# Fitting a Minibinder to a DUF35 Domain

Let's begin with a tyrosine. It sits on a strand of our target, a DUF35 domain-containing protein from Burkholderiaceae, and a cluster of nonpolar side chains from a 93-residue minibinder gathers around it.

Here is the target: MIEELRPTPPVQEGDRAFWSCIRGGRLVGQKCRQCGEVRLLPADRCAACLSSEYESVTLSGEGVIVTACRFHRAYFKELVAAVPYTVVLVHLKEGPMLYSNLVNEPGTLPTPGTPVRAVLKPFGDQGGLILFEMQAA

And here is the starting binder: GTIEVRDDGPDVDLVFRRAPGDPPVKVRIPVPPHPDDIRPLVALIAASVNLTPVVIDGREWFEAEVVLLAVDWGKPEPEVLFRETYRVPADSQ

Backbone model:
Amino acid sequence: MIEELRPTPPVQEGDRAFWSCIRGGRLVGQKCRQCGEVRLLPADRCAACLSSEYESVTLSGEGVIVTACRFHRAYFKELVAAVPYTVVLVHLKEGPMLYSNLVNEPGTLPTPGTPVRAVLKPFGDQGGLILFEMQAA
Amino acid sequence: GTIEVRDDGPDVDLVFRRAPGDPPVKVRIPVPPHPDDIRPLVALIAASVNLTPVVIDGREWFEAEVVLLAVDWGKPEPEVLFRETYRVPADSQ
């Protein structure tokens, strides 16, 4: 439901490989060669040390919920049919953090520390979605 | 913590719990539900609440900082849509 209603993210030339990997079921990040910081979204330079040198790394998709927020009001008209929906902040085990949605709306909001796994889906002609599902401990 | 964002007419109520079993802290905010400057490509709106306990005139309060963020997957950092601090009684049930 929510994955069908989310706004389409832009696909730009610098991001094409990233989205293509998501569409193929792979979550690929960039590991800075100078300081080792792992980032999810492609960038020309490391935010920590400003190095332009990195290597591609496949991320596990595993992480934990840092915070969960359930919305009983849609902020985009496209999401009215999905209300209530849950936004989570996820800390991937490799380091990156990202906001996304749960694939299924839980009855009770998950507590911080709840393990999750990424669910990768194609979206539109060239894009993809990184969603999460809760895992049993 | 966890946050419920509930519709209450022209305003919204944020119901925040720091941990399971803790009493909720409710904050009413006058936040527009659809910011005109947000591109339709913004992936989601996120909310956070930070509580700071304070004592004023012998009574306990929380200063609740409410932040709403627009998360755009094409940008490296979220954009702050709304940041306000509210004072709520700590002794409410």
């Amino acid at each position: 439901m929510i994955e069908e209603l989310r706004p389409t993210p832009p696909v730009q030339e610098g991001d094409r490989a990233f989205w293509s990997c998501i569409r193929g079921g792979r979550l690929v990040g960039q590991k800075c060669r100078q300081c080792g910081e792992v980032r999810l979204l492609p960038a020309d330079r490391c935010a920590a040390c400003l190095s332009s040198e990195y290597e591609s790394v496949t991320l596990s998709g595993e992480g934990v919920i840092v915070t969960a927020c359930r919305f009983h009001r849609a902020y985009f008209k496209e999401l009215v049919a999905a209300v209530p929906y849950t936004v989570v902040l996820v800390h991937l085990k490799e380091g990156p953090m990202l906001y996304s949605n749960l694939v299924n709306e839980p009855g009770t909001l998950p507590t911080p520390g709840t393990p999750v796994r990424a669910v990768l889906k194609p979206f539109g002609d060239q894009g993809g979605l990184i969603l999460f599902e809760m895992q049993a401990a | 913590g966890t946050i419920e964002v509930r519709d209450d007419g022209p305003d919204v109520d944020l119901v925040f719990r720091r941990a399971p079993g803790d009493p909720p802290v409710k904050v009413r905010i006058p936040v527009p539900p659809h910011p005109d400057d947000i591109r339709p490509l913004v992936a989601l709106i996120a909310a956070s609440v930070n509580l700071t306990p304070v004592v004023i005139d012998g009574r306990e309060w929380f200063e609740a900082e409410v932040v709403l963020l627009a998360v755009d997957w094409g940008k490296p950092e979220p954009e702050v849509l709304f940041r306000e601090t509210y004072r709520v009684p700590a002794d409410s049930q």

That tyrosine is target Y99. Elsewhere, the binder's first strand pairs with the backbone of target A68, R70 and H72, and its fourth strand meets target Y75 and F76. Every structure and binding change here comes from a computer prediction, not a measurement. Each trial alters the incumbent, the best binder so far.

## Trial 1: Positions 3 and 78

Should we change I to Y at position 3 and P to I at position 78, predicted recognition of the target deteriorates sharply. Binder I3 makes backbone hydrogen bonds with target A68 and R70 and rests against C69, while binder P78 only grazes target Y99. The variant cannot be placed reliably, so crowding by the larger ring is only a guess.

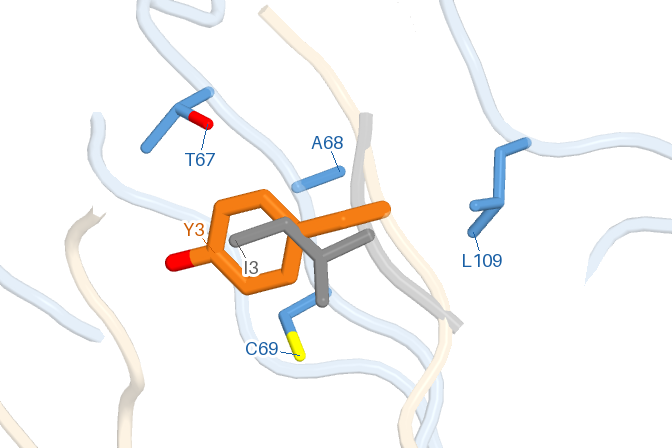
I to Y at position 3, with the old side chain gray, the new one orange, and target T67, A68, C69 and L109 blue. These views use one predicted model apiece and draw its polar contacts as dashes; the text follows the consensus of the predictions, so the two can differ.

## Trial 2: Positions 32 and 73

With P to V at position 32 and W to Y at position 73, predicted binding surpasses the incumbent's. Either residue at loop position 32 just brushes target Y75. Binder W73 lies against target W19 and I130; the tyrosine keeps W19 and adds hydrogen bonds to target R6 and the Y99 backbone. Its hydroxyl plausibly helps, though the replacements are not separated. We carry both forward.

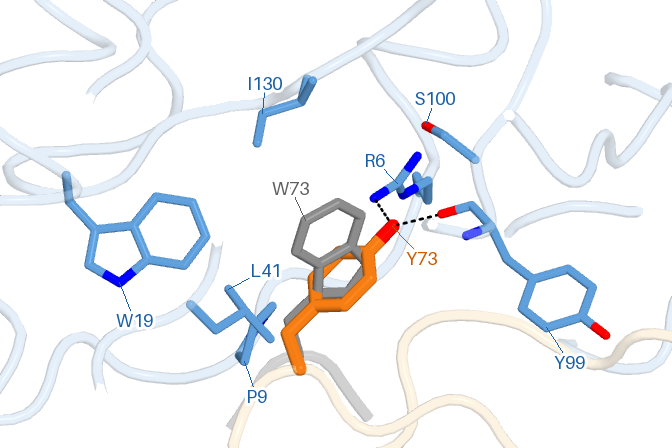
W to Y at position 73, among target residues including R6, W19, Y99 and I130.

## Trial 3: Position 69

The variant with L to I at position 69 shows essentially unchanged binding in the model. Both isomers reach target Y99 from the fifth strand, suggesting that this nonpolar contact tolerates different branching. The leucine stays.

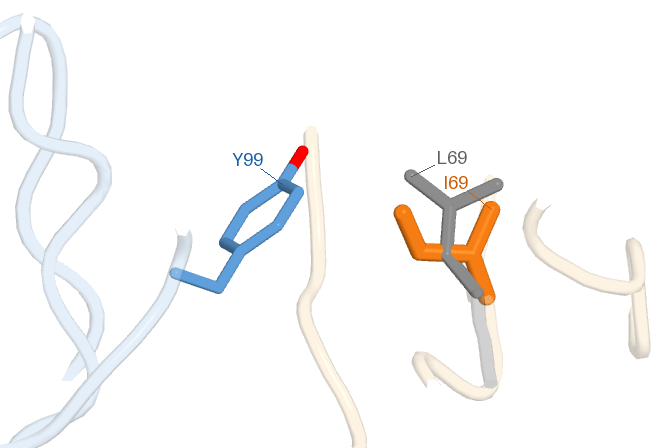
L to I at position 69, beside target Y99.

## Trial 4: Positions 2 and 75

Changing T to V at position 2 and K to I at position 75 is likely a wash. On the first strand, valine keeps target L109 and adds A68, while loop position 75 gives up a faint touch on target L41. Binder L69 and Y73 also lose their interactions with target Y99. Perhaps gains and losses cancel; we keep neither replacement.

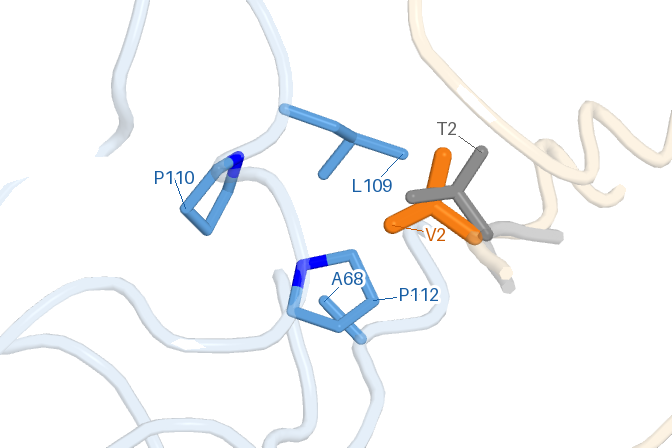
T to V at position 2, with target A68, L109, P110 and P112.

## Trial 5: Positions 6 and 45

The paired replacement of R to H at position 6 and I to Y at position 45 compromises predicted affinity. Histidine meets target H72 as arginine does. On the fourth strand, tyrosine retains target Y75 and F76 and reaches F71, but binder I38 loses F76. The bigger ring may unsettle this aromatic patch, although either replacement could be responsible.

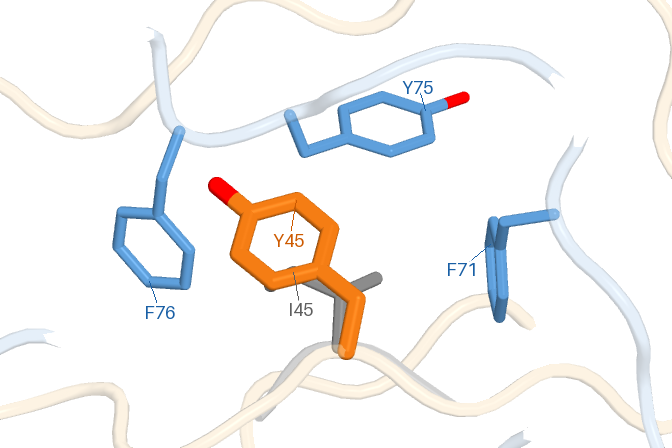
I to Y at position 45, with target F71, Y75 and F76.

## Trial 6: Positions 6 and 48

Compared with the incumbent, R to Y at position 6 with S to R at position 48 is predicted to enhance affinity. Position 6 still lies against target H72, now offering a broad ring that may suit the flat imidazole. On the fourth strand, arginine just reaches target Y99, where serine has no lasting contact. We cannot divide the credit, and both go forward.

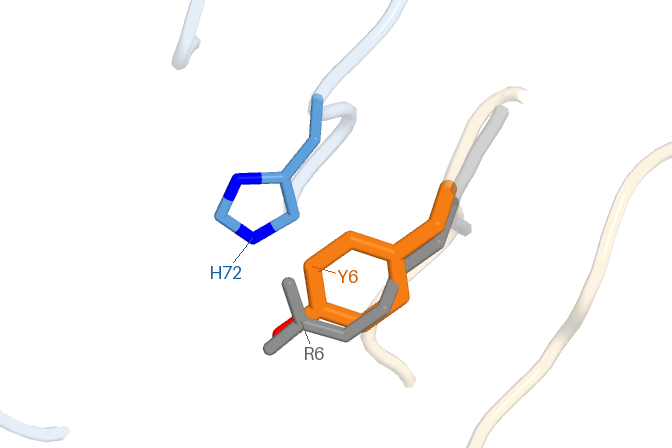
R to Y at position 6, beside target H72.

## Trial 7: Positions 7 and 43

Should we change D to L at position 7 and A to I at position 43, recognition is expected to deteriorate greatly. Leucine keeps aspartate's contact with target R73, adding a backbone hydrogen bond there and contact with target Y75. Isoleucine presses on target P7 and T8, a loop that alanine only skims.

Meanwhile, binder V31 loses target R73, and binder V42 loses target F76. Removing a negative charge beside an arginine may be costly, or the added bulk may displace neighbors.

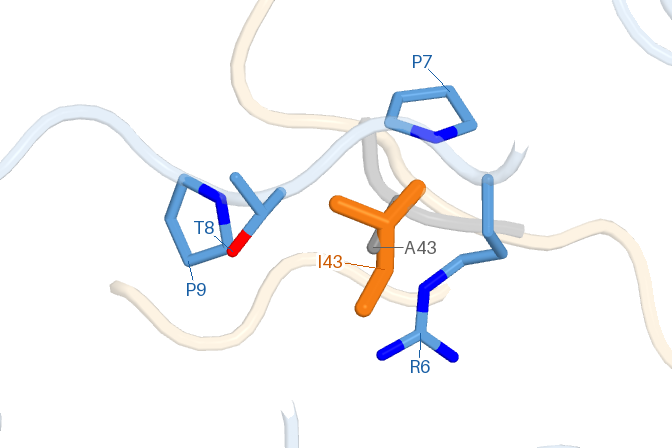
A to I at position 43, along target R6, P7, T8 and P9.

## Trial 8: Positions 12 and 73

With V to W at position 12 and Y to A at position 73, computed binding trails the incumbent's by a wide margin. On the second strand, tryptophan extends valine's contact with target R73 to F71 and Y75. Alanine, however, forfeits the tyrosine's contact with target P9 and its hydrogen bond to the Y99 backbone. Losing that anchor is a plausible cause, though the bulky tryptophan may contribute.

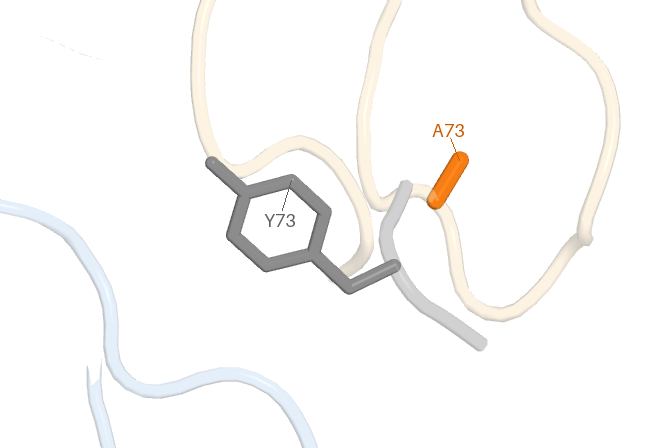
Y to A at position 73, with the old binder laid onto the new pose and no target residue close enough to draw.

## Trial 9: Positions 1 and 34

The variant with G to Y at position 1 and H to S at position 34 shows poorer predicted binding. Position 1 only brushes target T67 and P112 either way, and neither residue at loop position 34 holds the target. But binder I3 loses its backbone pairing with target A68, so a large terminal residue may fray the strand.

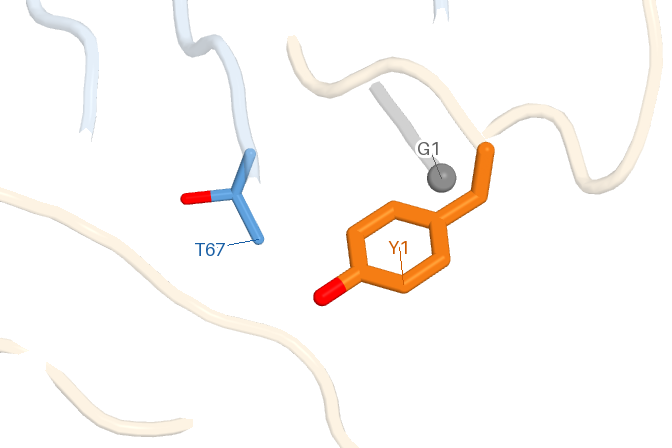
G to Y at position 1, near target T67.

## Trial 10: Position 4

E to T at position 4 is likely a setback. This first-strand glutamate forms a salt bridge with target R70, hydrogen-bonds to H72 and leans on L109. Threonine maintains none of that, and binder P20 and Y73 lose contacts too. With only one replacement, we can reasonably infer that glutamate's reach and charge matter.

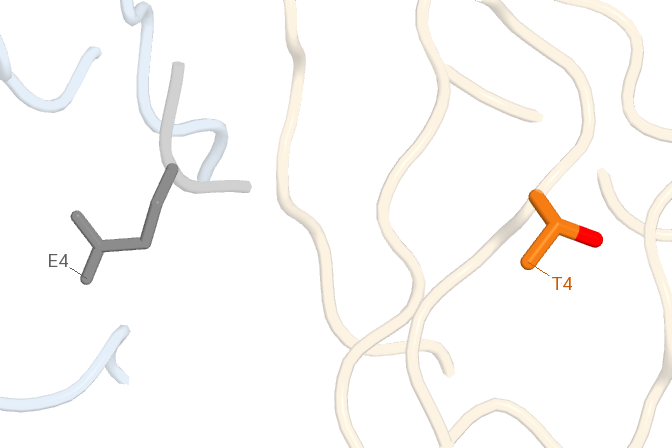
E to T at position 4, with the old binder overlaid on the new pose and no target residue near enough to show.

## Trial 11: Positions 3 and 45

Combining I to M at position 3 with I to Q at position 45 severely compromises modelled affinity. Methionine preserves the strand pairing and the contact with target C69; glutamine keeps target Y75 and F76 and adds F71. Elsewhere, hydrogen bonds appear while some packing disappears, so the contacts do not readily explain the drop. A polar amide may sit poorly among rings, or flexible methionine may brace the strand less well.

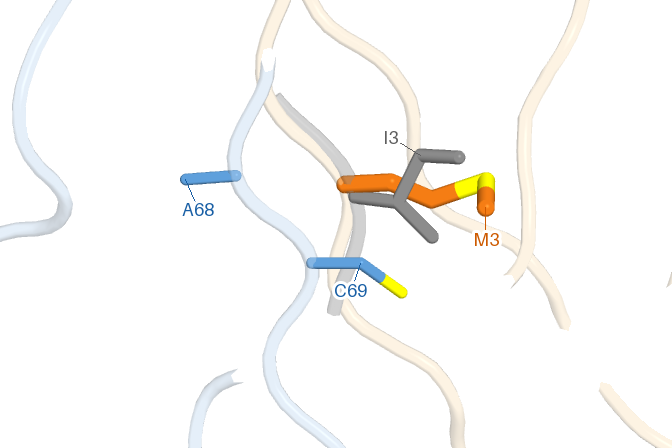
I to M at position 3, beside target A68 and C69.

## Trial 12: Positions 46 and 73

Relative to the incumbent, A to V at position 46 with Y to F at position 73 is predicted to reduce affinity. On the fourth strand, valine keeps target Y99 and adds V87, but binder L69 loses Y99. Phenylalanine still meets target P9, yet has no hydroxyl to bond with the target Y99 backbone. That again suggests a role for the hydroxyl, without clearing the valine.

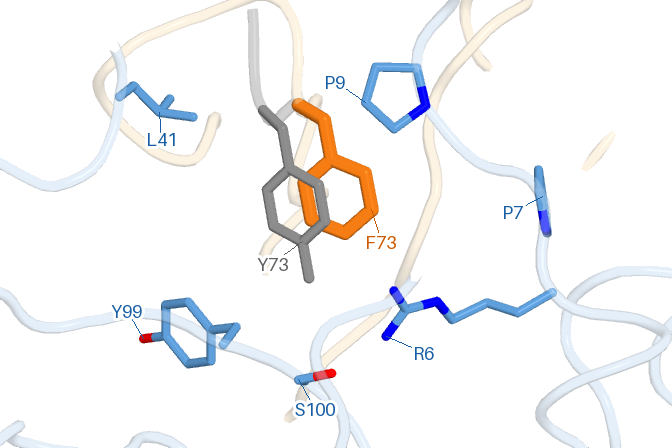
Y to F at position 73, among target residues including R6, P9 and Y99.

## Trial 13: Position 4

Should we change E to H at position 4, predicted recognition deteriorates steeply. No dependable pose emerges, so we have no new contacts to read. Like threonine, histidine lacks a negative charge to offer target R70, which supports our inference about the salt bridge.

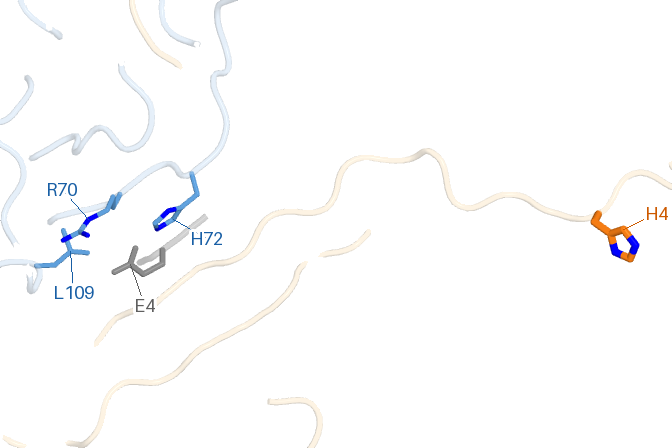
E to H at position 4, with the variant laid onto the earlier design's pose beside target R70, H72 and L109.

## Trial 14: Position 74

With G to H at position 74, modelled binding surpasses that of the incumbent. This loop glycine has no stable contact, whereas histidine lies against target Q12 and hydrogen-bonds to D15. Target P9 also trades binder Y73 for A43. A hydrogen-bond donor reaching an acidic side chain probably explains the gain, and we keep it.

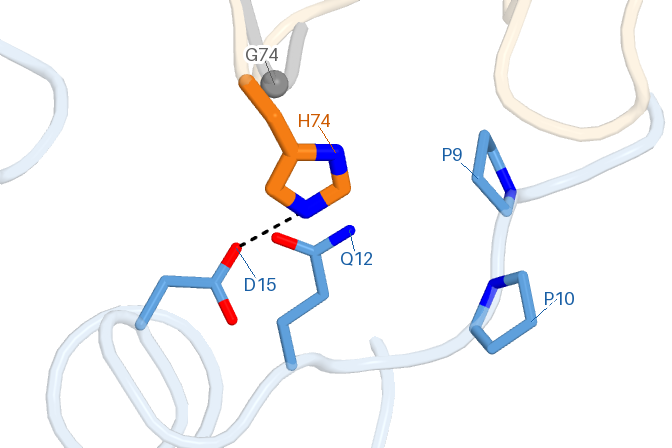
G to H at position 74, with target P9, P10, Q12 and D15.

## Trial 15: Positions 5 and 41

The variant with V to T at position 5 and L to Y at position 41 shows weaker computed binding. Binder V5 pairs with the backbone of target R70 and H72 and rests on F71. Threonine, similar in shape but polar, holds none of these, and binder D7 loses target R73. Loop position 41 only grazes target P9 either way, so suspicion falls on the loosened strand, despite new contacts elsewhere.

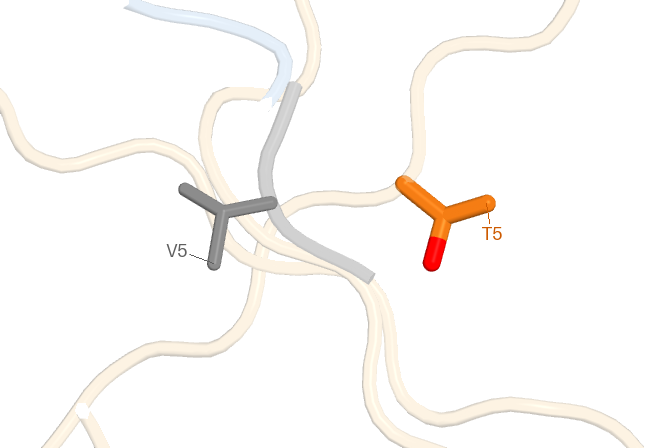
V to T at position 5, with the old binder placed on the new pose and no target residue within drawing range.

## Trial 16: Position 47

A to G at position 47 is likely a step backward. Both residues make only glancing contact with target C69 and F71, so the contacts offer no explanation. Glycine's flexibility may weaken the fourth strand.

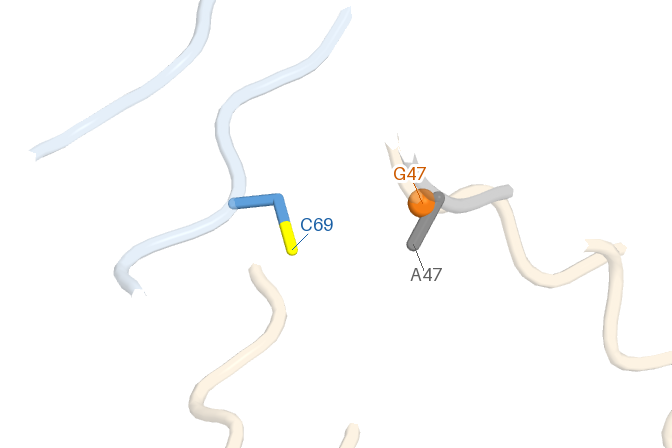
A to G at position 47, near target C69.

## Trial 17: Positions 31 and 41

The paired replacement of V to K at position 31 and L to D at position 41 spares predicted affinity. In the loops, lysine swaps valine's packing on target R73 for a nearby like charge, and aspartate, like leucine, hardly meets target P9. Binder E4 even loses its salt bridge with target R70, so that bond alone may not explain glutamate's value. New contacts from binder V5 and P33 may compensate. The incumbent stays.

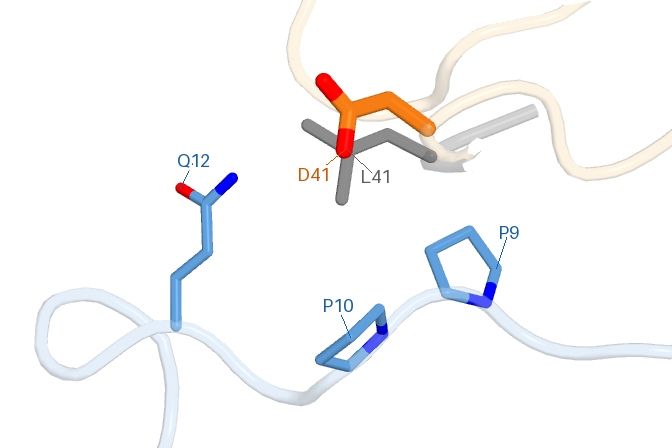
L to D at position 41, with target P9, P10 and Q12.

## What this target wants

The best design is the one from trial 14, predicted to bind far better than the start. It carries R to Y at position 6, P to V at position 32, S to R at position 48, W to Y at position 73 and G to H at position 74.

Here is its sequence: GTIEVYDDGPDVDLVFRRAPGDPPVKVRIPVVPHPDDIRPLVALIAARVNLTPVVIDGREWFEAEVVLLAVDYHKPEPEVLFRETYRVPADSQ

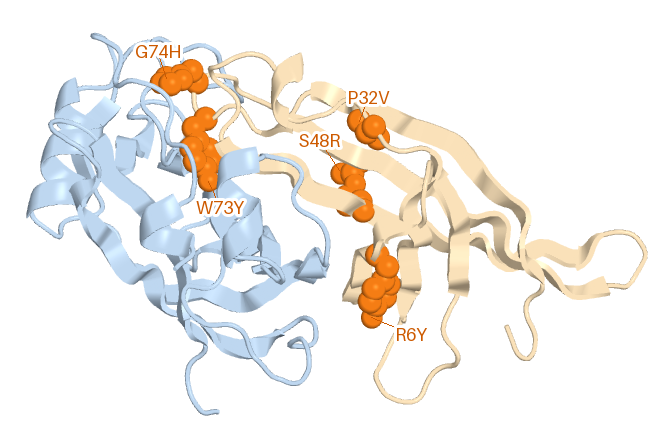
The whole final complex, with the target pale blue, the binder pale orange and side chains that differ from the start as orange spheres.

So what do the predictions favor? First, a binder strand paired along target A68 to H72, with nonpolar, branched I3 and V5 against target C69 and F71, and glutamate at position 4 facing target R70. The favored strand continues with tyrosine at 6 against target H72 and aspartate at 7 beside target R73.

Second, they favor aliphatic side chains against the target's rings: binder I38 and I45 at the Y75 and F76 patch, and binder L44, A46, L69 and V71 around Y99. Third, they favor a loop that makes hydrogen bonds, with tyrosine at 73 reaching the target Y99 backbone and histidine at 74 reaching target D15.

They argue most directly against giving up glutamate at 4 or placing glycine at 47. More tentatively, since these replacements come in pairs, they discourage bulk at 1, 3 and 43, polar groups at 5 and 45, and removing the hydroxyl at 73.